The target is an ECF-subfamily RNA polymerase sigma-70 factor from Bacillota, with this sequence: MDEEHRLIRRIQKTGSAADADTLIRKYYDEIYVYAYRQTSDKETAMDLTQDIFVSVLKSIGRYDGSLSSFRTWLYRVATNKAIDRLRSRQIKNVPLDVDALDAPDESAFARQMEIRDMTRRLQSYVGTMDTDTQQIFRLKFFGEYTFSQIAEVLSIPESTVKTKYYRMLKSIKKEFDDEYTDAR

The starting design is a 68-residue minibinder: SFSPWIQAIADKLLVVLKNLKRQGNKEAEALLARLREVRASGGENGPEDDEAVLRLRLRASAILDAQQ

Co-folded model of the target and the binder:
Amino acid sequence: MDEEHRLIRRIQKTGSAADADTLIRKYYDEIYVYAYRQTSDKETAMDLTQDIFVSVLKSIGRYDGSLSSFRTWLYRVATNKAIDRLRSRQIKNVPLDVDALDAPDESAFARQMEIRDMTRRLQSYVGTMDTDTQQIFRLKFFGEYTFSQIAEVLSIPESTVKTKYYRMLKSIKKEFDDEYTDAR
Amino acid sequence: SFSPWIQAIADKLLVVLKNLKRQGNKEAEALLARLREVRASGGENGPEDDEAVLRLRLRASAILDAQQ
Repeated sequence: MDEEHRLIRRIQKTGSAADADTLIRKYYDEIYVYAYRQTSDKETAMDLTQDIFVSVLKSIGRYDGSLSSFRTWLYRVATNKAIDRLRSRQIKNVPLDVDALDAPDESAFARQMEIRDMTRRLQSYVGTMDTDTQQIFRLKFFGEYTFSQIAEVLSIPESTVKTKYYRMLKSIKKEFDDEYTDAR
Repeated sequence: SFSPWIQAIADKLLVVLKNLKRQGNKEAEALLARLREVRASGGENGPEDDEAVLRLRLRASAILDAQQ
């Protein structure tokens, strides 16, 4: 169990100011660099950095280490605060395209690892199913085959391909839905 | 609307695909455009929109694996 996990648990359970100070000092410089990249102004970056850590302290009770690392969660808070600040600075009636914001390289690596892990778990789960279902998964999702083409390749009725495909989707959704229900 | 699980996947995919597009990956650019279309529908097509998000996840993961 690493020291950071223990630090966060103490903050969550007791509201320890000393432990909160330790956690903030650990991440302050990198969050400031991130904020500066978003604002390109030193004074604004300092204000945003303060807002981010205020939000972190207010919401750290909702942080769940089983869903993401603290660093991943921290940058999500930071990105949300940066978006809110950009919206308040924009000219009235100009829509904000939030997917135009750049994520830091490290935040992108964290998201890439999560996608790889989720995909590995999905493929392992599909690997427990019957052989035809596993092939339907591969042909439909990676080969972009139609149900008719899959039926021809596998020498089974198209209705059987459709039944197996939609049963597989239902099973996948049921298996994984609990991980994200009411994310707090 | 999307379930919380599908929405979480879509949010993560947006970050990953934008980064891959920035690196010059043409497939990621196409996948990003498709993700934006599916998100704009707001999940109106039910299982079909869920399938589209899952397919995009699998394709993005394959791109990432090929980079290793």

The site is mostly helical. Binder helix 1 lies along target A108 to I115 and also reaches F176 and Y180. Binder helix 3 meets the target's aromatic cluster of F137, F141 and F142, with charged K140, E144 and K173 nearby.

None of these binders has been made or tested, so every structure and outcome is computed. Each mutant is compared with its parent, the best design up to that point.

## Mutant 1: V15D

Binder V15, in helix 1, rests against target A108 and R111. For V15D, the predicted result is a loss of binding relative to the parent. The mutant cannot be placed reliably on the target, so its contacts are unknown. Aspartate might seem a good partner for arginine, but it probably sacrifices nonpolar packing, and it is a poor helix former. V15 stays.

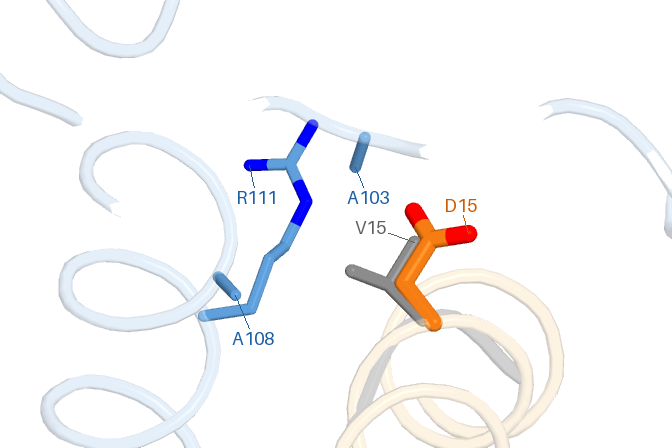
V15D, with the old side chain in gray, the new one in orange, and target A103, A108 and R111 in blue. The close-ups each come from a single predicted structure, whose polar contacts are dashed; the text follows the consensus of the predictions, so the two can differ.

## Mutant 2: W5Y, K12P, P47D, D65E

In binder helix 1, W5 touches target K173, F176, D177 and Y180, while K12 touches target R111 and E114. In helix 3, P47 has no consistent partner and D65 grazes target R116. With all four mutations introduced, predicted affinity rises sharply, and this mutant becomes the parent.

Y5 sits against target I172, F176, D177 and Y180, with a backbone hydrogen bond to D177, which binder S3 and P4 now also engage. P12 adds target I115 to the lysine's contacts. D47 meets target Y166 and forms a salt bridge with K173, while E65 makes no lasting contact. The new charge pair and a better-seated start to helix 1 are plausible reasons, but no single mutation can take the credit.

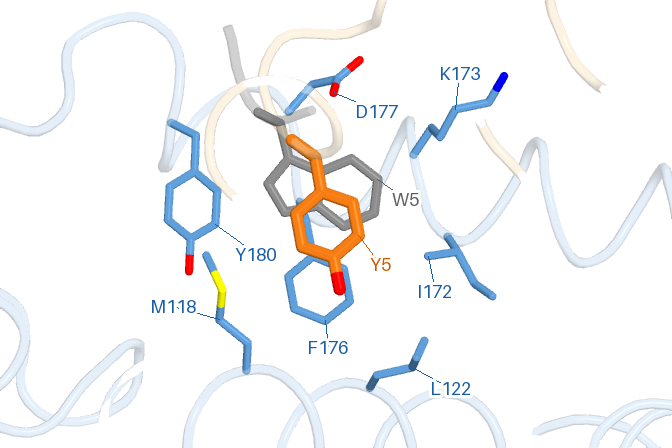
W5Y among target I172, K173, F176, D177 and Y180.

## Mutant 3: Y5L, R55Y, R59K, Q68E

Binder Y5 occupies the patch around target F176, R55 leans on target F141, R59 pairs with target E144, and the terminal Q68 brushes target R116. After these four mutations, modelled binding deteriorates greatly, and the parent is kept. No dependable bound arrangement emerges. Losing the ring at position 5 or the reach of either arginine could matter, but the causes cannot be separated.

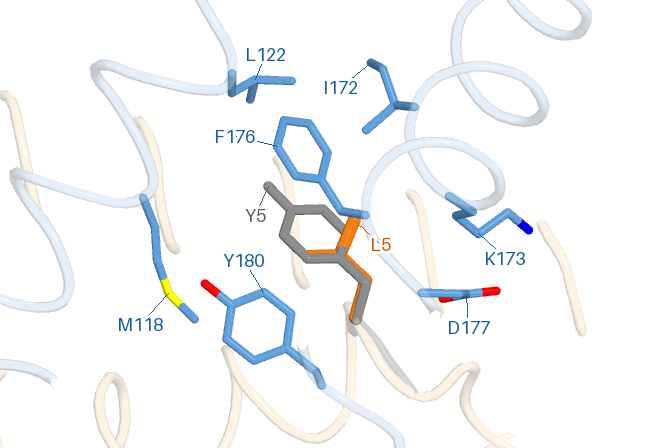
Y5L beside target I172, F176, D177 and Y180.

## Mutant 4: Q68L

Here only the binder's last residue changes, a glutamine in marginal contact with target R116. Relative to the parent, Q68L makes the predicted interaction much weaker. The mutant's position on the target is uncertain, and so faint an original contact does not explain so large a loss. Q68 is retained.

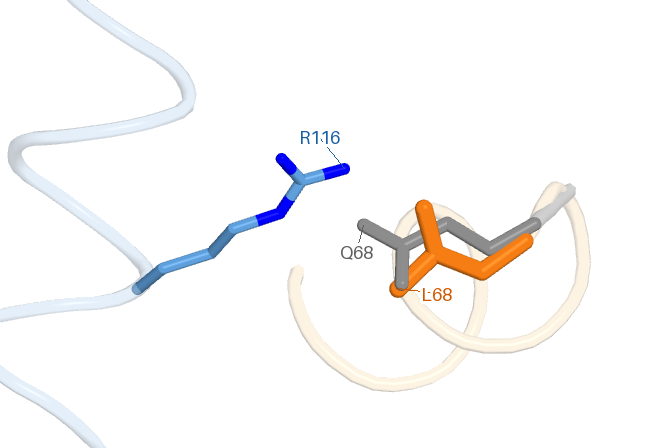
Q68L next to target R116.

## Mutant 5: R57Y

Binder R57, in helix 3, lies against target I115 and M118. Consider R57Y, which is predicted to improve binding and gives the next parent. Y57 keeps both contacts, adds target T119 and hydrogen-bonds to the backbone of I115. Arginine had no salt bridge to the target here, so an uncharged ring probably suits this largely nonpolar surface better.

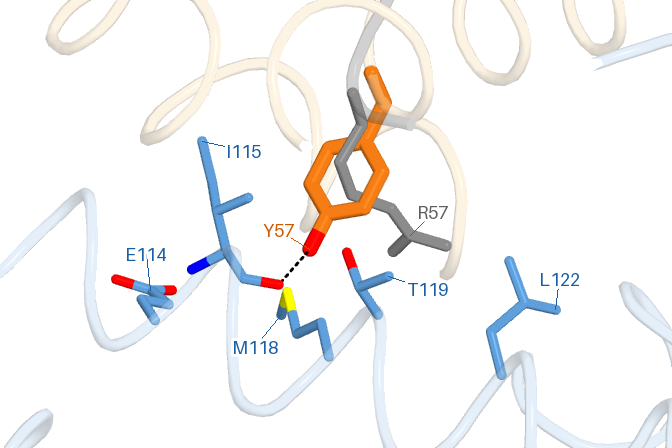
R57Y facing target I115, M118, T119 and L122.

## Mutant 6: Y57M

Y57M replaces that same tyrosine, with its contacts to target I115, M118 and T119. Toward the target, the mutant is predicted to be by far the stronger binder, and it becomes the parent.

M57 gives up the hydrogen bond but keeps all three neighbours and reaches target L122. Other contacts rearrange: binder L13 gains target I115, for instance, while binder L58 loses target L122. Taken together, arginine, tyrosine and methionine suggest that a flexible, nonpolar fit matters more here than polar bonding.

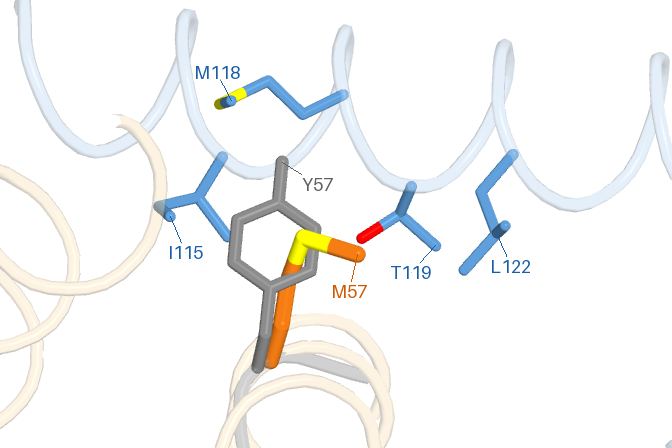
Y57M with target I115, M118, T119 and L122.

## Mutant 7: A40Y

Binder A40, in helix 2, has no regular contact with the target. For A40Y, the computed result is binding on a par with the parent. The tyrosine finds no partner either, which probably explains why its bulk makes little difference. It is not carried forward.

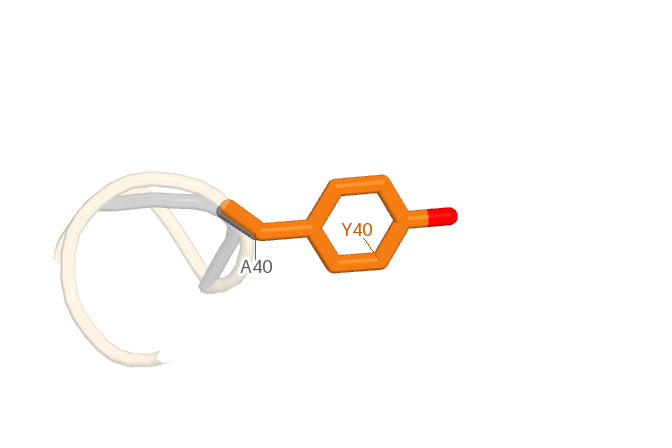
A40Y, with no target residue close enough to draw.

## Mutant 8: N19H

Binder N19, in helix 1, touches target A108. With N19H introduced, predicted affinity holds steady. H19 keeps that contact and adds a hydrogen bond to target Q112. Such a bond may gain little because both partners must give up bonds to water. The parent keeps N19.

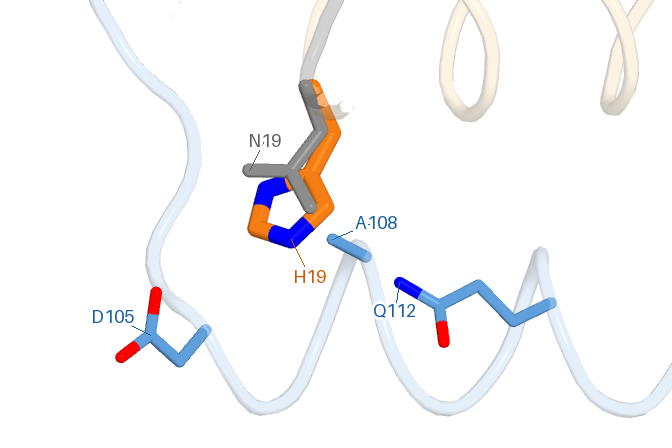
N19H near target D105, A108 and Q112.

## Mutant 9: G42E

G42 lies in a binder loop and has no stable partner on the target. Modelled binding after G42E remains comparable. E42 does not engage the target either, and the loop apparently tolerates both a side chain and a charge. The parent is unchanged.

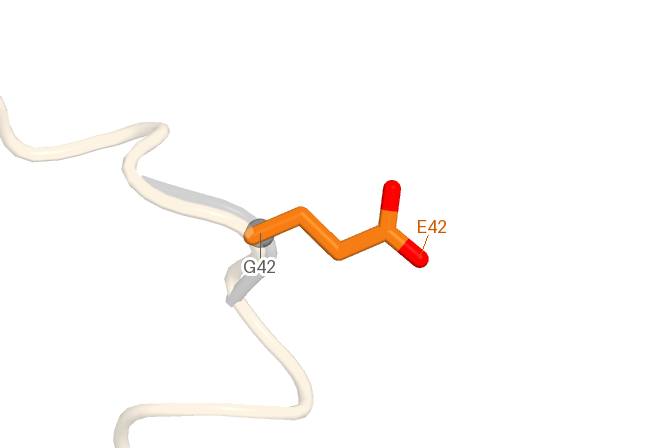
G42E, with no target residue near enough to appear.

## Mutant 10: Y5V, K18M, R36K, E51D

Binder Y5 touches target I172, K173, F176, D177 and Y180. K18 touches target V98, and R36 has no consistent contact. E51 lies against target F141 and Y165, hydrogen-bonds to Y165 and forms a salt bridge with K140. Relative to the parent, the four mutations make the predicted interaction far weaker, and none is kept.

V5 trades target I172 for M118, M18 leaves target V98 and only skims target E30, and K36 remains unengaged. D51 holds target Y165 and gains L169, but loses K140 and F141. The shorter acid and the missing ring at position 5 are both suspects, though neither is tested alone.

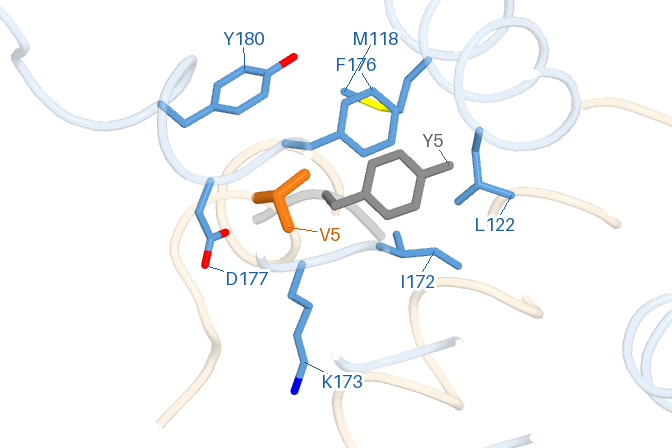
Y5V among target M118, I172, F176, D177 and Y180.

## Mutant 11: A40Y, G42Y, E51D, L58M

Binder A40 and G42 are outside the interface, E51 spans target K140, F141 and Y165, and L58 nestles against target F137, F141 and F142. Consider the four mutations together, which are expected to worsen binding. The parent stands.

Neither tyrosine engages the target. M58 keeps the phenylalanines and adds target T119, L122 and Q123, but binder M57 loses L122, so the methionines may compete for space. D51 again lacks target K140 and F141, which hints that glutamate's extra length is useful without isolating it as the cause.

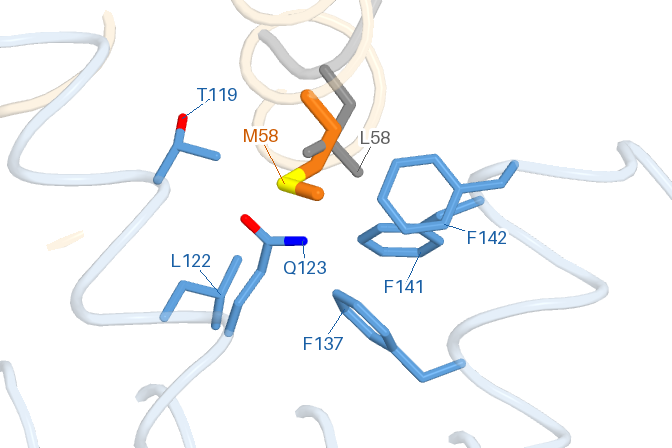
L58M with target T119, L122, Q123, F137, F141 and F142.

## Mutant 12: L54K

Binder L54, in helix 3, rests on target F141. For L54K, the prediction is a large loss of binding relative to the parent. K54 still touches F141, but binder D47 loses target Y166, L169 and its salt bridge with K173. Placing a charge in such hydrophobic surroundings is probably costly and may dislodge the beginning of helix 3. L54 stays.

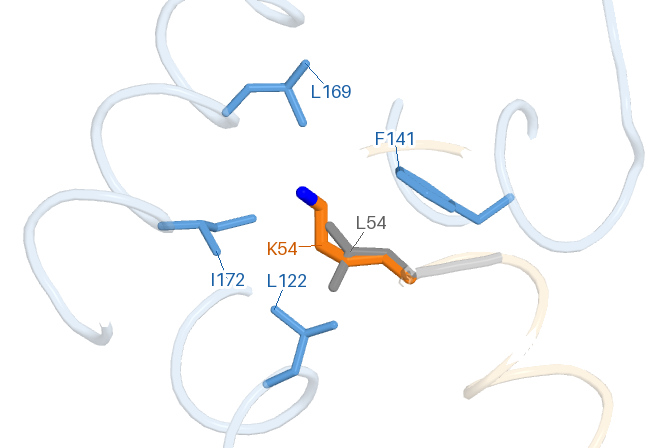
L54K amid target L122, F141, L169 and I172.

## Mutant 13: V16I, D47L, E51N, R59V

Binder V16 touches target R111 and Q112, while D47, E51 and R59 form salt bridges with target K173, K140 and E144, respectively. With these mutations introduced, computed affinity falls steeply, and all are discarded.

I16 adds target I115, L47 still touches target Y166 and L169, and N51 retains target F141 and Y165. V59 loses touch with the target. Those salt bridges are all gone, although binder R55 takes over the pairing with target E144. Poorer charge complementarity is a likely cause, but each mutation's share is unknown.

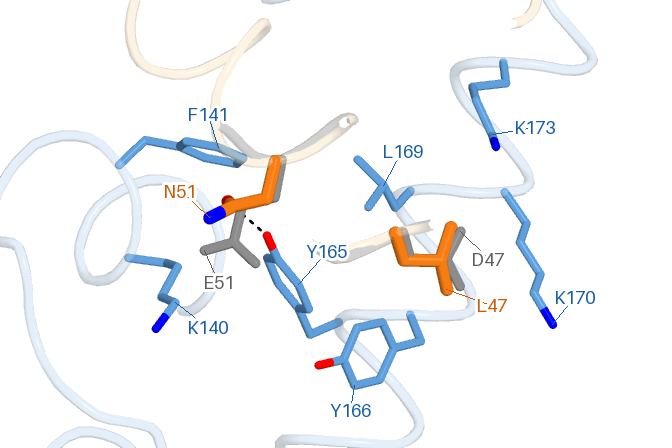
E51N and D47L opposite target K140, F141, Y165, Y166, L169 and K173.

## Mutant 14: R36Y

In the parent, binder R36 of helix 2 has no persistent target contact. R36Y makes the predicted interaction neither stronger nor weaker. The binder shifts on the target, but Y36 also lacks a regular partner, suggesting that this side chain contributes little. The mutation is not adopted.

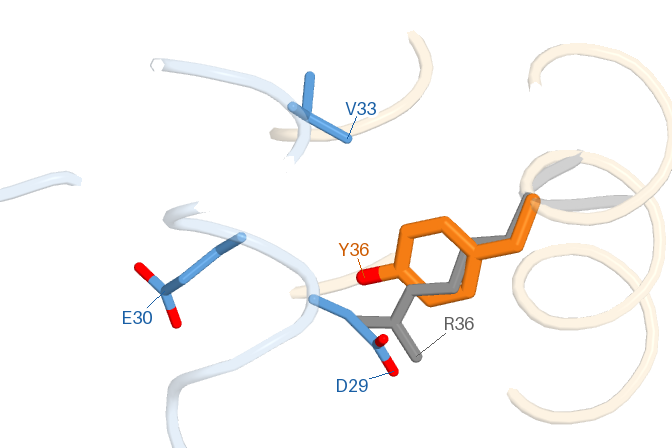
R36Y with target D29, E30 and V33.

## Mutant 15: I9L

Binder I9, in helix 1, presses against target M118. Consider I9L, which tends to worsen modelled binding. L9 still touches M118, but binder P4 loses target T181, D47 loses target Y166, and E51 loses its salt bridge with target K140. The two side chains are isomers, so the different branching may alter how the binder sits. I9 is kept.

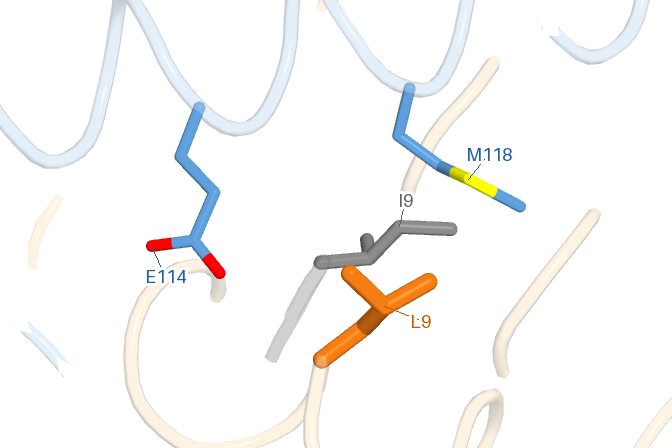
I9L beside target E114 and M118.

## Mutant 16: R36E

R36E reverses the charge of the binder's unengaged R36. Toward the target, this mutant is predicted to be neither stronger nor weaker than the parent. E36 makes no lasting contact, consistent with a position where arginine, tyrosine and glutamate serve about equally. The parent is retained.

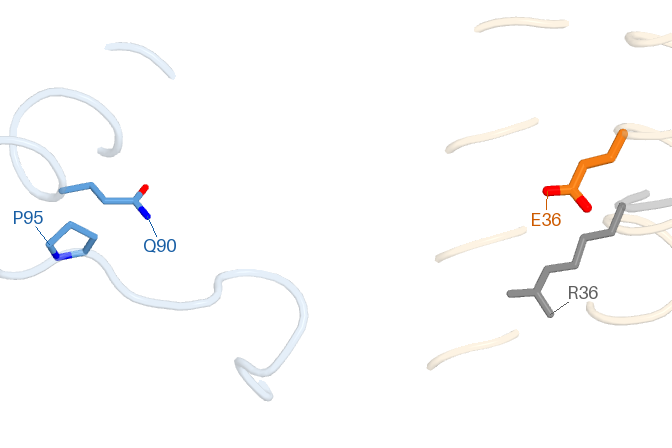
R36E near target Q90 and P95.

## The best design

Mutant 6 is the best overall, with far stronger predicted binding than the starting design. It carries W5Y, K12P, P47D, R57M and D65E.

Its sequence is: SFSPYIQAIADPLLVVLKNLKRQGNKEAEALLARLREVRASGGENGDEDDEAVLRLMLRASAILEAQQ

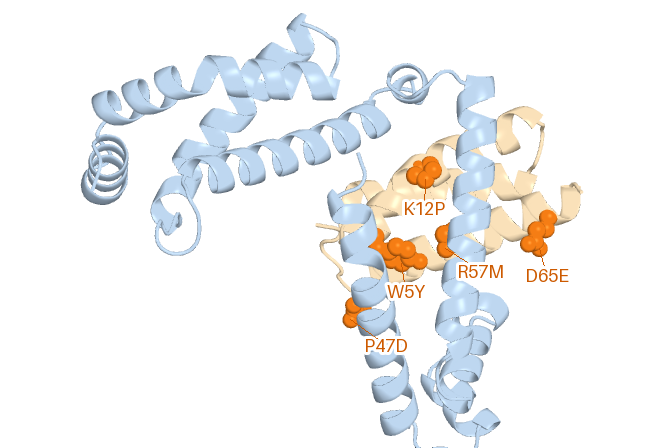
The whole final complex, with the target in pale blue, the binder in pale orange, and side chains that differ from the start as orange spheres.

## What this target wants from a binder

The predictions favor a nonpolar centre on binder helix 3. The clearest evidence is for methionine at 57, against target I115, M118, T119 and L122, and for leucine over lysine at 54, against target F141. Binder L58 extends this face across the target's phenylalanine cluster.

Around that centre, they favor complementary charges: binder D47 and D50 with target K173, E51 with target K140, and R59 with target E144. This support is less direct, because D50 is never varied and the others change only in groups.

On helix 1, the favored design places Y5 against target F176 and Y180, and P12 against target R111 to I115, both inherited from a combined change. Single mutations support isoleucine over leucine at 9 and valine over aspartate at 15. Binder positions 19, 36, 40 and 42 tolerate the single mutations tried, without predicted benefit.

The predictions argue against a charge at binder position 54 or 57, an acid at 15, and removing several salt bridges at once. They also suggest caution in shrinking Y5, shortening E51 or replacing Q68, whose sensitivity the contacts leave unexplained.